Designing a minibinder against an N-acetyltransferase domain protein

The target was a protein containing an N-acetyltransferase domain, and the binder was a 76-residue miniprotein.

Target sequence: MLDLILTIQRDEYGIAITAQDQPDLSDIPAFYQNGTGDFWVAQADGGLVGTIALRDIGSGQAALRKMFVAASHRGRTAGVAQALLDRLKAEARDRGVRQLWLGTTDRFLAAHRFYEKNGFGLVAAENLPAHFLRMAVDSRFYGLALG

Starting binder: GPSAEEVREFARALLESNAMLLSEEDDEDEEEGAAENAVIRPVSSANGEEDARLIQDFIVREIQRQLARFIRRASQ

The two are predicted to dock like this:
């Protein structure tokens, strides 16, 4: 449960964020595995090493969500991130998605470089589609045409 | 070290942002095995509860690692 995720840091720093703030992880089939959407994991010998999700927002458009990748000191993290994104893009194209969108925060500079290297372009918030759900913490947005 | 407010803001960003990605720094503490050959698969629709547990455990571990790194770097 996501309440457990933050308990250890609460003991040290008094942080309180509840699991009810993450309804999408509570029911992955209902939230992601519908329409053009899906949720993928990356598995290696030590267990899961990454996640990525595609949320259908209609009209040939979809949002990239829940990109988590385990740390690596030899660039293996970058390889896992690339593999997850490549799989999501290929599946999205096959399912008829023409445009991807994502939001992130200004503080994750490596993420910005990764998305830009992969052809994502910076998008002003007023140019996001109406059905794109903006997270309160997100301050930087990207788009990618799939063709 | 970082303030409690800074830690809370970073934790919220890690948990709530749509795209939490790579650390820019090498992390020599982590043995990565065969990460280059990781198998990509969709979440199982037939056993979604098992995959949900694996995903939650993974996300908890990554958030803990990222917070520890944030605190460590801000405390130098």

The site was broad, taking in the target's strand around Phe39 to Gln43, the stretch from Leu48 to Thr51, and the loops around Phe68 and Phe108. The binder covered it with two helices, a long loop and a short strand. All structures and effects here came from computation, not from experiment. Substituted residues always belong to the binder, and the partners they touched belong to the target.

1. We began with E9M and D27V, at positions with no steady target contact. Predicted binding held. Met9 still touched nothing consistently and Val27 only grazed Ala110 and Arg113, so the added hydrophobic surface probably had little to cover.

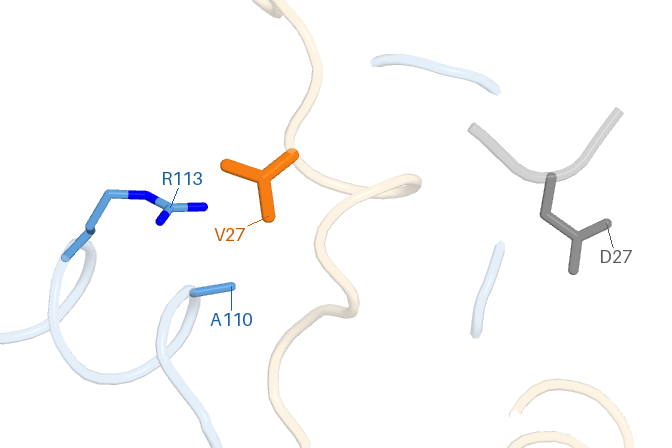
D27V near target Ala110 and Arg113, with the old binder laid onto the new pose; old side chains are gray, new ones orange and target residues blue. Only one of the repeated predictions is pictured each time, with dashes for its possible hydrogen bonds; a bond that most other predictions lack is treated as absent in the text.

2. Next came M20L and A35P. Met20 lay against Phe68 and shared a backbone hydrogen bond with Met67, while Ala35 brushed Val80. The pair seemed not to matter for predicted binding. Leu20 settled among Met67, Val69, Ala81, Ala111 and Phe114, and Pro35 met Ala44, Arg76 and Val80, perhaps only making up for the lost contacts.

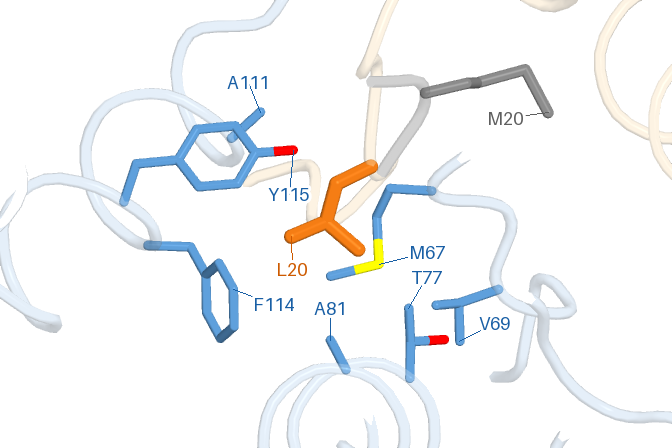
M20L with target Met67, Val69, Ala81, Ala111 and Phe114.

3. This candidate combined N18P, M20A and I40F. Asn18 rested on Arg65, Met20 on Phe68, and Ile40 among Trp40, Ala42, Ala83, Leu84 and Arg87. Against the running best, the computed outcome was flat. Pro18 stayed on Arg65, Ala20 touched Phe108, and Phe40 left Trp40 but kept much of the patch, which apparently accepted another hydrophobic shape.

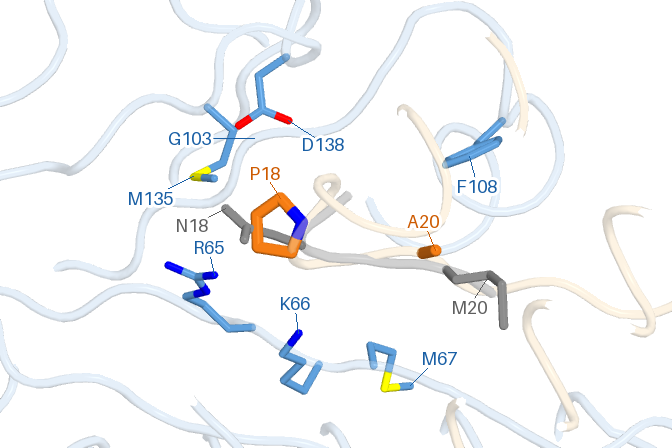
N18P and M20A with target Arg65, Met67 and Phe108.

4. Then came L14V, P42W and F58R. Leu14 touched Phe108, Pro42 touched Trp40, and Phe58 lay across Leu48 to Thr51 and Phe68 to Ala70. Predicted binding worsened greatly. Val14 kept its partner, but Trp42 made only glancing contacts, and Arg58 was left with Ala70 and a hydrogen bond to the Leu48 backbone. A charged chain probably suited this largely nonpolar surface poorly, though the other substitutions may have contributed.

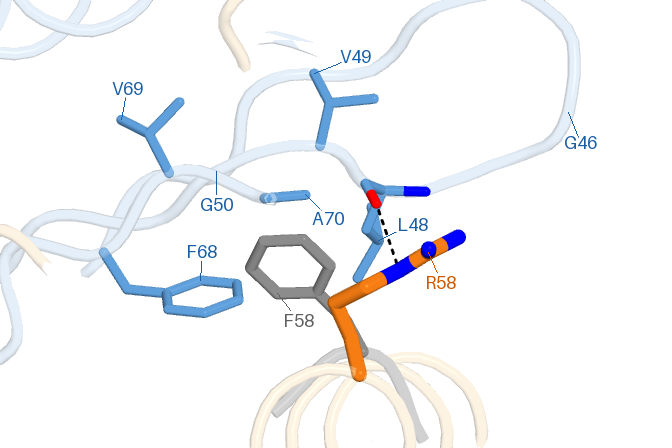
F58R with target Leu48, Val49, Gly50, Phe68 and Ala70.

5. In N18D, E25L and S44R, only Asn18 had a steady partner, Arg65. The set seemed to leave predicted binding unchanged. Asp18 formed salt bridges with Arg65 and Lys66 but also approached Asp24, so repulsion may have offset attraction. Leu25 and Arg44 found no lasting contact.

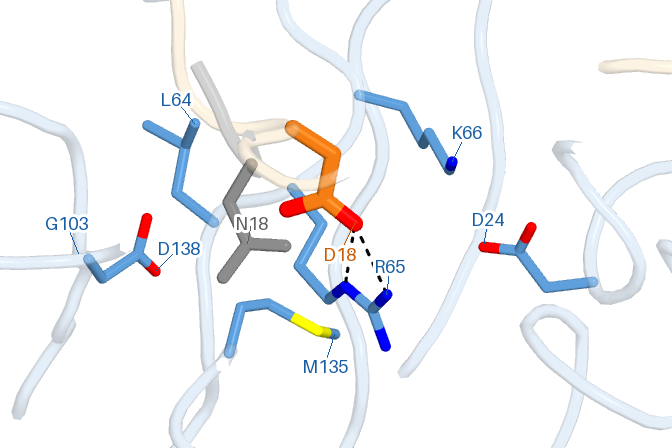
N18D with target Asp24, Arg65 and Lys66.

6. L15N and V39T replaced a leucine lying on Ile17 and Gln22 and a valine whose backbone paired with Gln43. Computed binding was level with the running best. Asn15 touched Asp21, and its backbone bonded to Gln22. Thr39 kept the strand pairing, as one would expect of a bond made by the main chain.

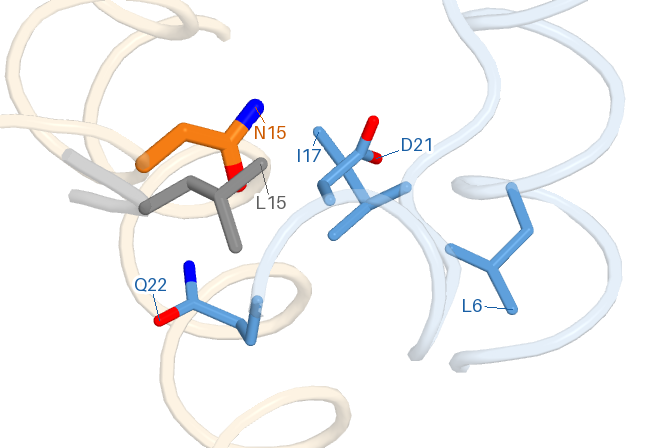
L15N with target Ile17, Asp21 and Gln22.

7. M20F and A35D revisited Met20, beside Met67 and Phe68, and Ala35, just within reach of Val80. Binding held in the prediction. Phe20 lay against Met67, Ala111 and Phe114, while Asp35 had no steady partner. With leucine, alanine and phenylalanine all tolerated, size at position 20 appeared unimportant.

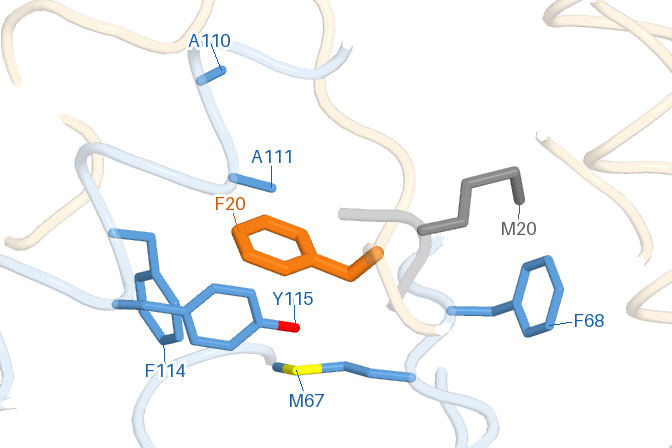
M20F with target Met67, Ala111 and Phe114.

8. A19G and A52Q changed two alanines. Ala19 skimmed Met67, Thr104, Phe108 and Ala111, and Ala52 had no steady contact. The pair seemed to help predicted binding, and both were carried forward in a new running best. Gly19 skimmed the same residues, but Gln52 reached Leu25, Ser26 and Ile28 and hydrogen-bonded to the backbone from Ser26 to Ile28. An amide long enough to reach that backbone was the likely reason, although glycine may also have let the binder's loop settle.

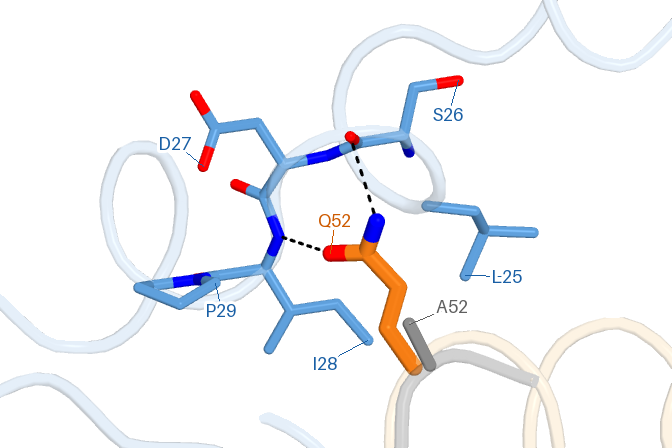
A52Q with target Leu25, Ser26, Asp27 and Ile28.

9. Next were R12L, E24Q and E62M. Arg12 touched Val137, Glu24 met Ala110 and formed a salt bridge with Arg113, and Glu62 lay on Ala70 and bonded to the Ala71 backbone. Compared with the running best, the computed result was flat. Leu12 moved to Ile17, Gln24 merely brushed Ala71, and Met62 kept Ala70. The lost polar bonds may have been worth little in competition with water.

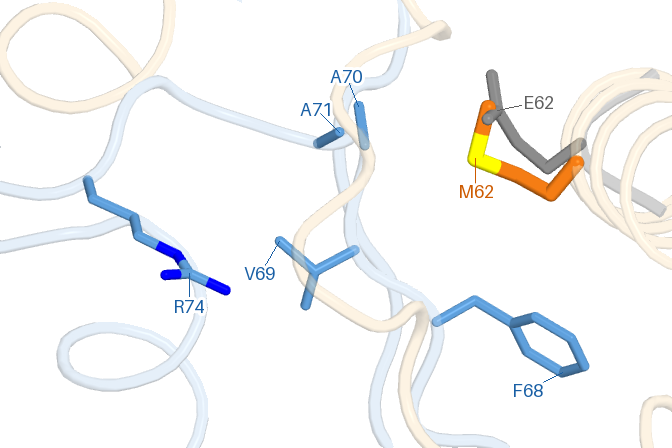
E62M with target Ala70, Ala71 and Arg74.

10. This candidate carried I55T, I59V and L67K. Ile55 nestled among Ile28, Phe39, Val41, Leu48 and Thr51, Ile59 touched Leu25 and Phe68, and Leu67 grazed Gln9 and Ile15. Predicted binding worsened. Thr55 retained only Phe39, whereas Val59 kept its partners and Lys67 gained a salt bridge with Asp11. The likeliest cost was a smaller, polar residue in the hydrophobic hollow at 55, though it was not tested alone.

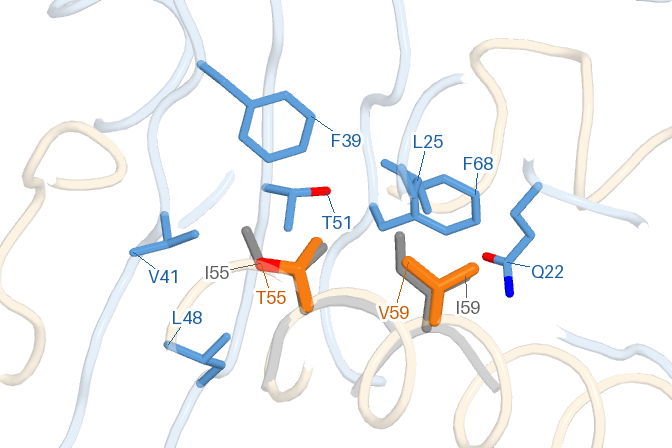
I55T and I59V with target Leu25, Phe39, Val41, Thr51 and Phe68.

11. Then came A35G, F58L and L67F. Ala35 now touched Gly79, Phe58 covered Leu48 to Thr51, Phe68 and Ala70, and Leu67 lay lightly on Gln9 and Ile15. The combination seemed to hurt predicted binding. Gly35 made only faint contacts, Phe67 met Ile8, and Leu58 lost Leu48, Thr51 and Phe68. Together with the arginine candidate, this suggested that position 58 needed the breadth of a ring as well as hydrophobicity.

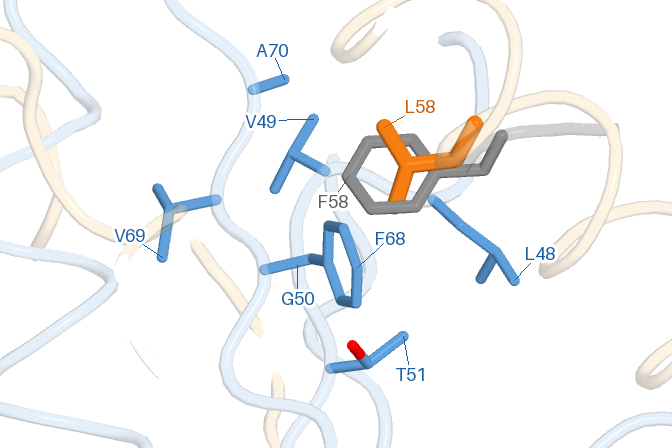
F58L with target Leu48, Val49, Gly50, Thr51, Phe68 and Ala70.

12. A4S and L54N altered an alanine grazing Tyr13 and a leucine resting on Leu48. The computed outcome matched the running best. Ser4 still grazed Tyr13, and Asn54 loosened its hold on Leu48, which suggested that both contacts were peripheral.

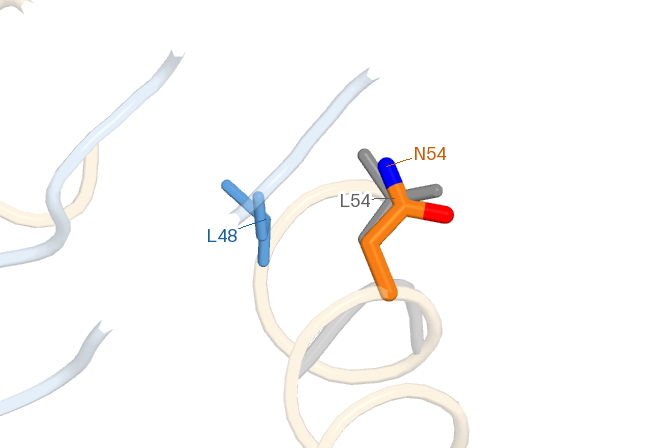
L54N with target Leu48.

13. R12M and D27T replaced Arg12, on Val137, and Asp27, which had no steady partner. Modelled binding held. Met12 shifted to Ile17, as leucine had, apparently an even exchange, and Thr27 remained unengaged.

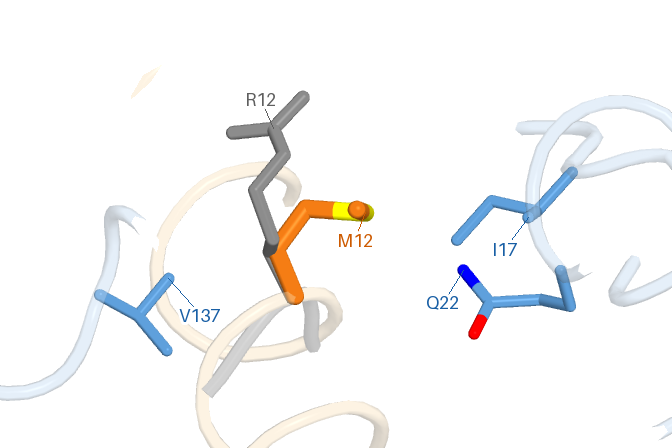
R12M with target Ile17, Gln22 and Val137.

14. N18W and I59W introduced two tryptophans. In the running best, Asn18 hydrogen-bonded to the backbones of Leu64, Lys66, Met67 and Gly103, while Ile59 lay on Leu25 and Phe68. These substitutions seemed to hurt predicted binding. Trp18 met Phe31, Arg65, Leu133 and Met135 but lost most of that network, and Trp59 added Gln22 and Lys66. Since proline and aspartate at 18 had been tolerated in the starting design, bulk at either position may have mattered more than the missing amide.

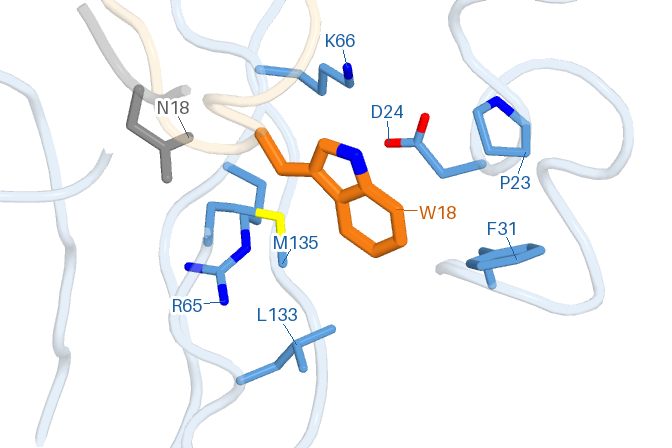
N18W with target Phe31, Arg65, Lys66, Leu133 and Met135, the old binder laid onto the new pose.

15. R12W and L54K returned to Arg12, on Val137, and Leu54, on Leu48. Against the running best, the computed effect was neutral. Trp12 lay on Ile17 and Asp21, and Lys54 kept Leu48, presumably through its hydrocarbon stem. Both positions again looked permissive.

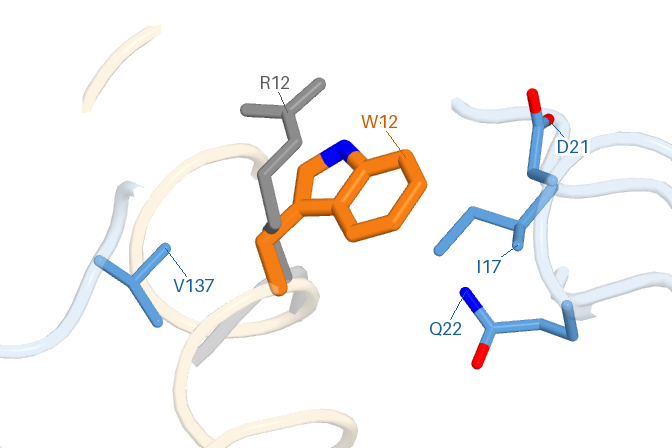
R12W with target Ile17, Asp21 and Val137.

16. This candidate brought A13M, A68Q and F70W. Ala13 only brushed Thr105, Phe108 and Val137, and neither Ala68 nor Phe70 had a steady partner. Predicted binding improved, and all three were kept. Met13 packed against Arg107 and Val137, while Gln68 grazed Gln9 and Trp70 grazed Arg107. Methionine plausibly filled space that alanine could not, but its share was not isolated. The gain came despite losing the salt bridge from binder Glu24 to target Arg113.

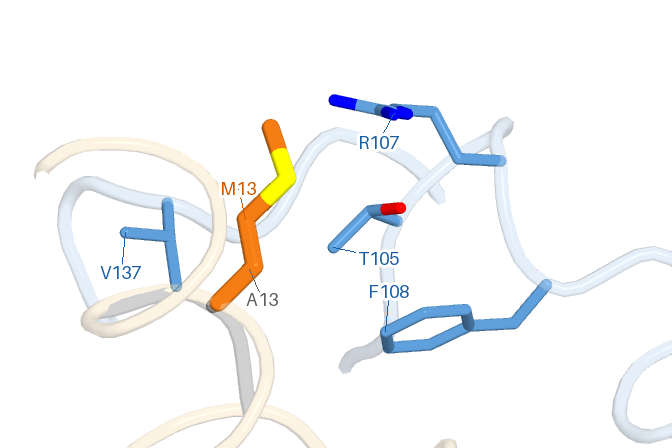
A13M with target Thr105, Arg107, Phe108 and Val137.

That candidate was the best overall, carrying A13M, A19G, A52Q, A68Q and F70W, with a confidently predicted interface and better computed binding than the start.

Final binder: GPSAEEVREFARMLLESNGMLLSEEDDEDEEEGAAENAVIRPVSSANGEEDQRLIQDFIVREIQRQLQRWIRRASQ

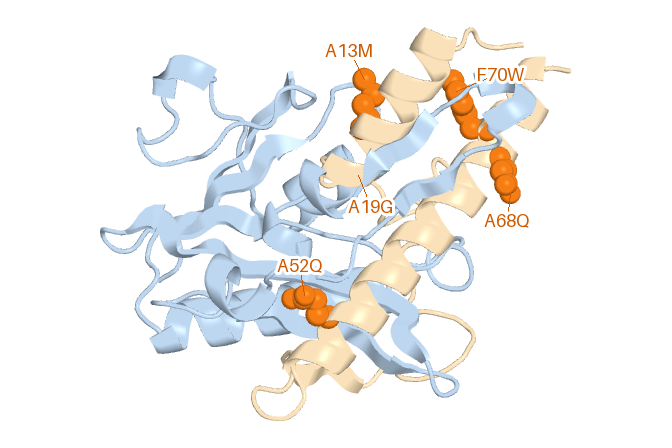
The final complex, with the target pale blue, the binder pale orange and side chains that differ from the start as orange spheres.

So what did this target want? Allowing that substitutions always came in groups, the predictions favored a hydrophobic face on the binder's second helix: a broad aromatic ring at 58 over target Leu48 to Thr51, and isoleucines at 55 and 59. They also favored glutamine at 52, reaching the target backbone near Ser26, and a long nonpolar chain at 13, against target Arg107 and Val137. The binder's strand stayed paired with the target's, with a hydrophobic residue at 40, and binder Leu21 sat against target Met67, Phe114 and Tyr115. Binder positions 12, 20, 27 and 54 tolerated variety, and new salt bridges brought no evident gain. The predictions argued against shrinking or charging position 58, putting a small polar residue at 55, or crowding 18 and 59 together with tryptophan.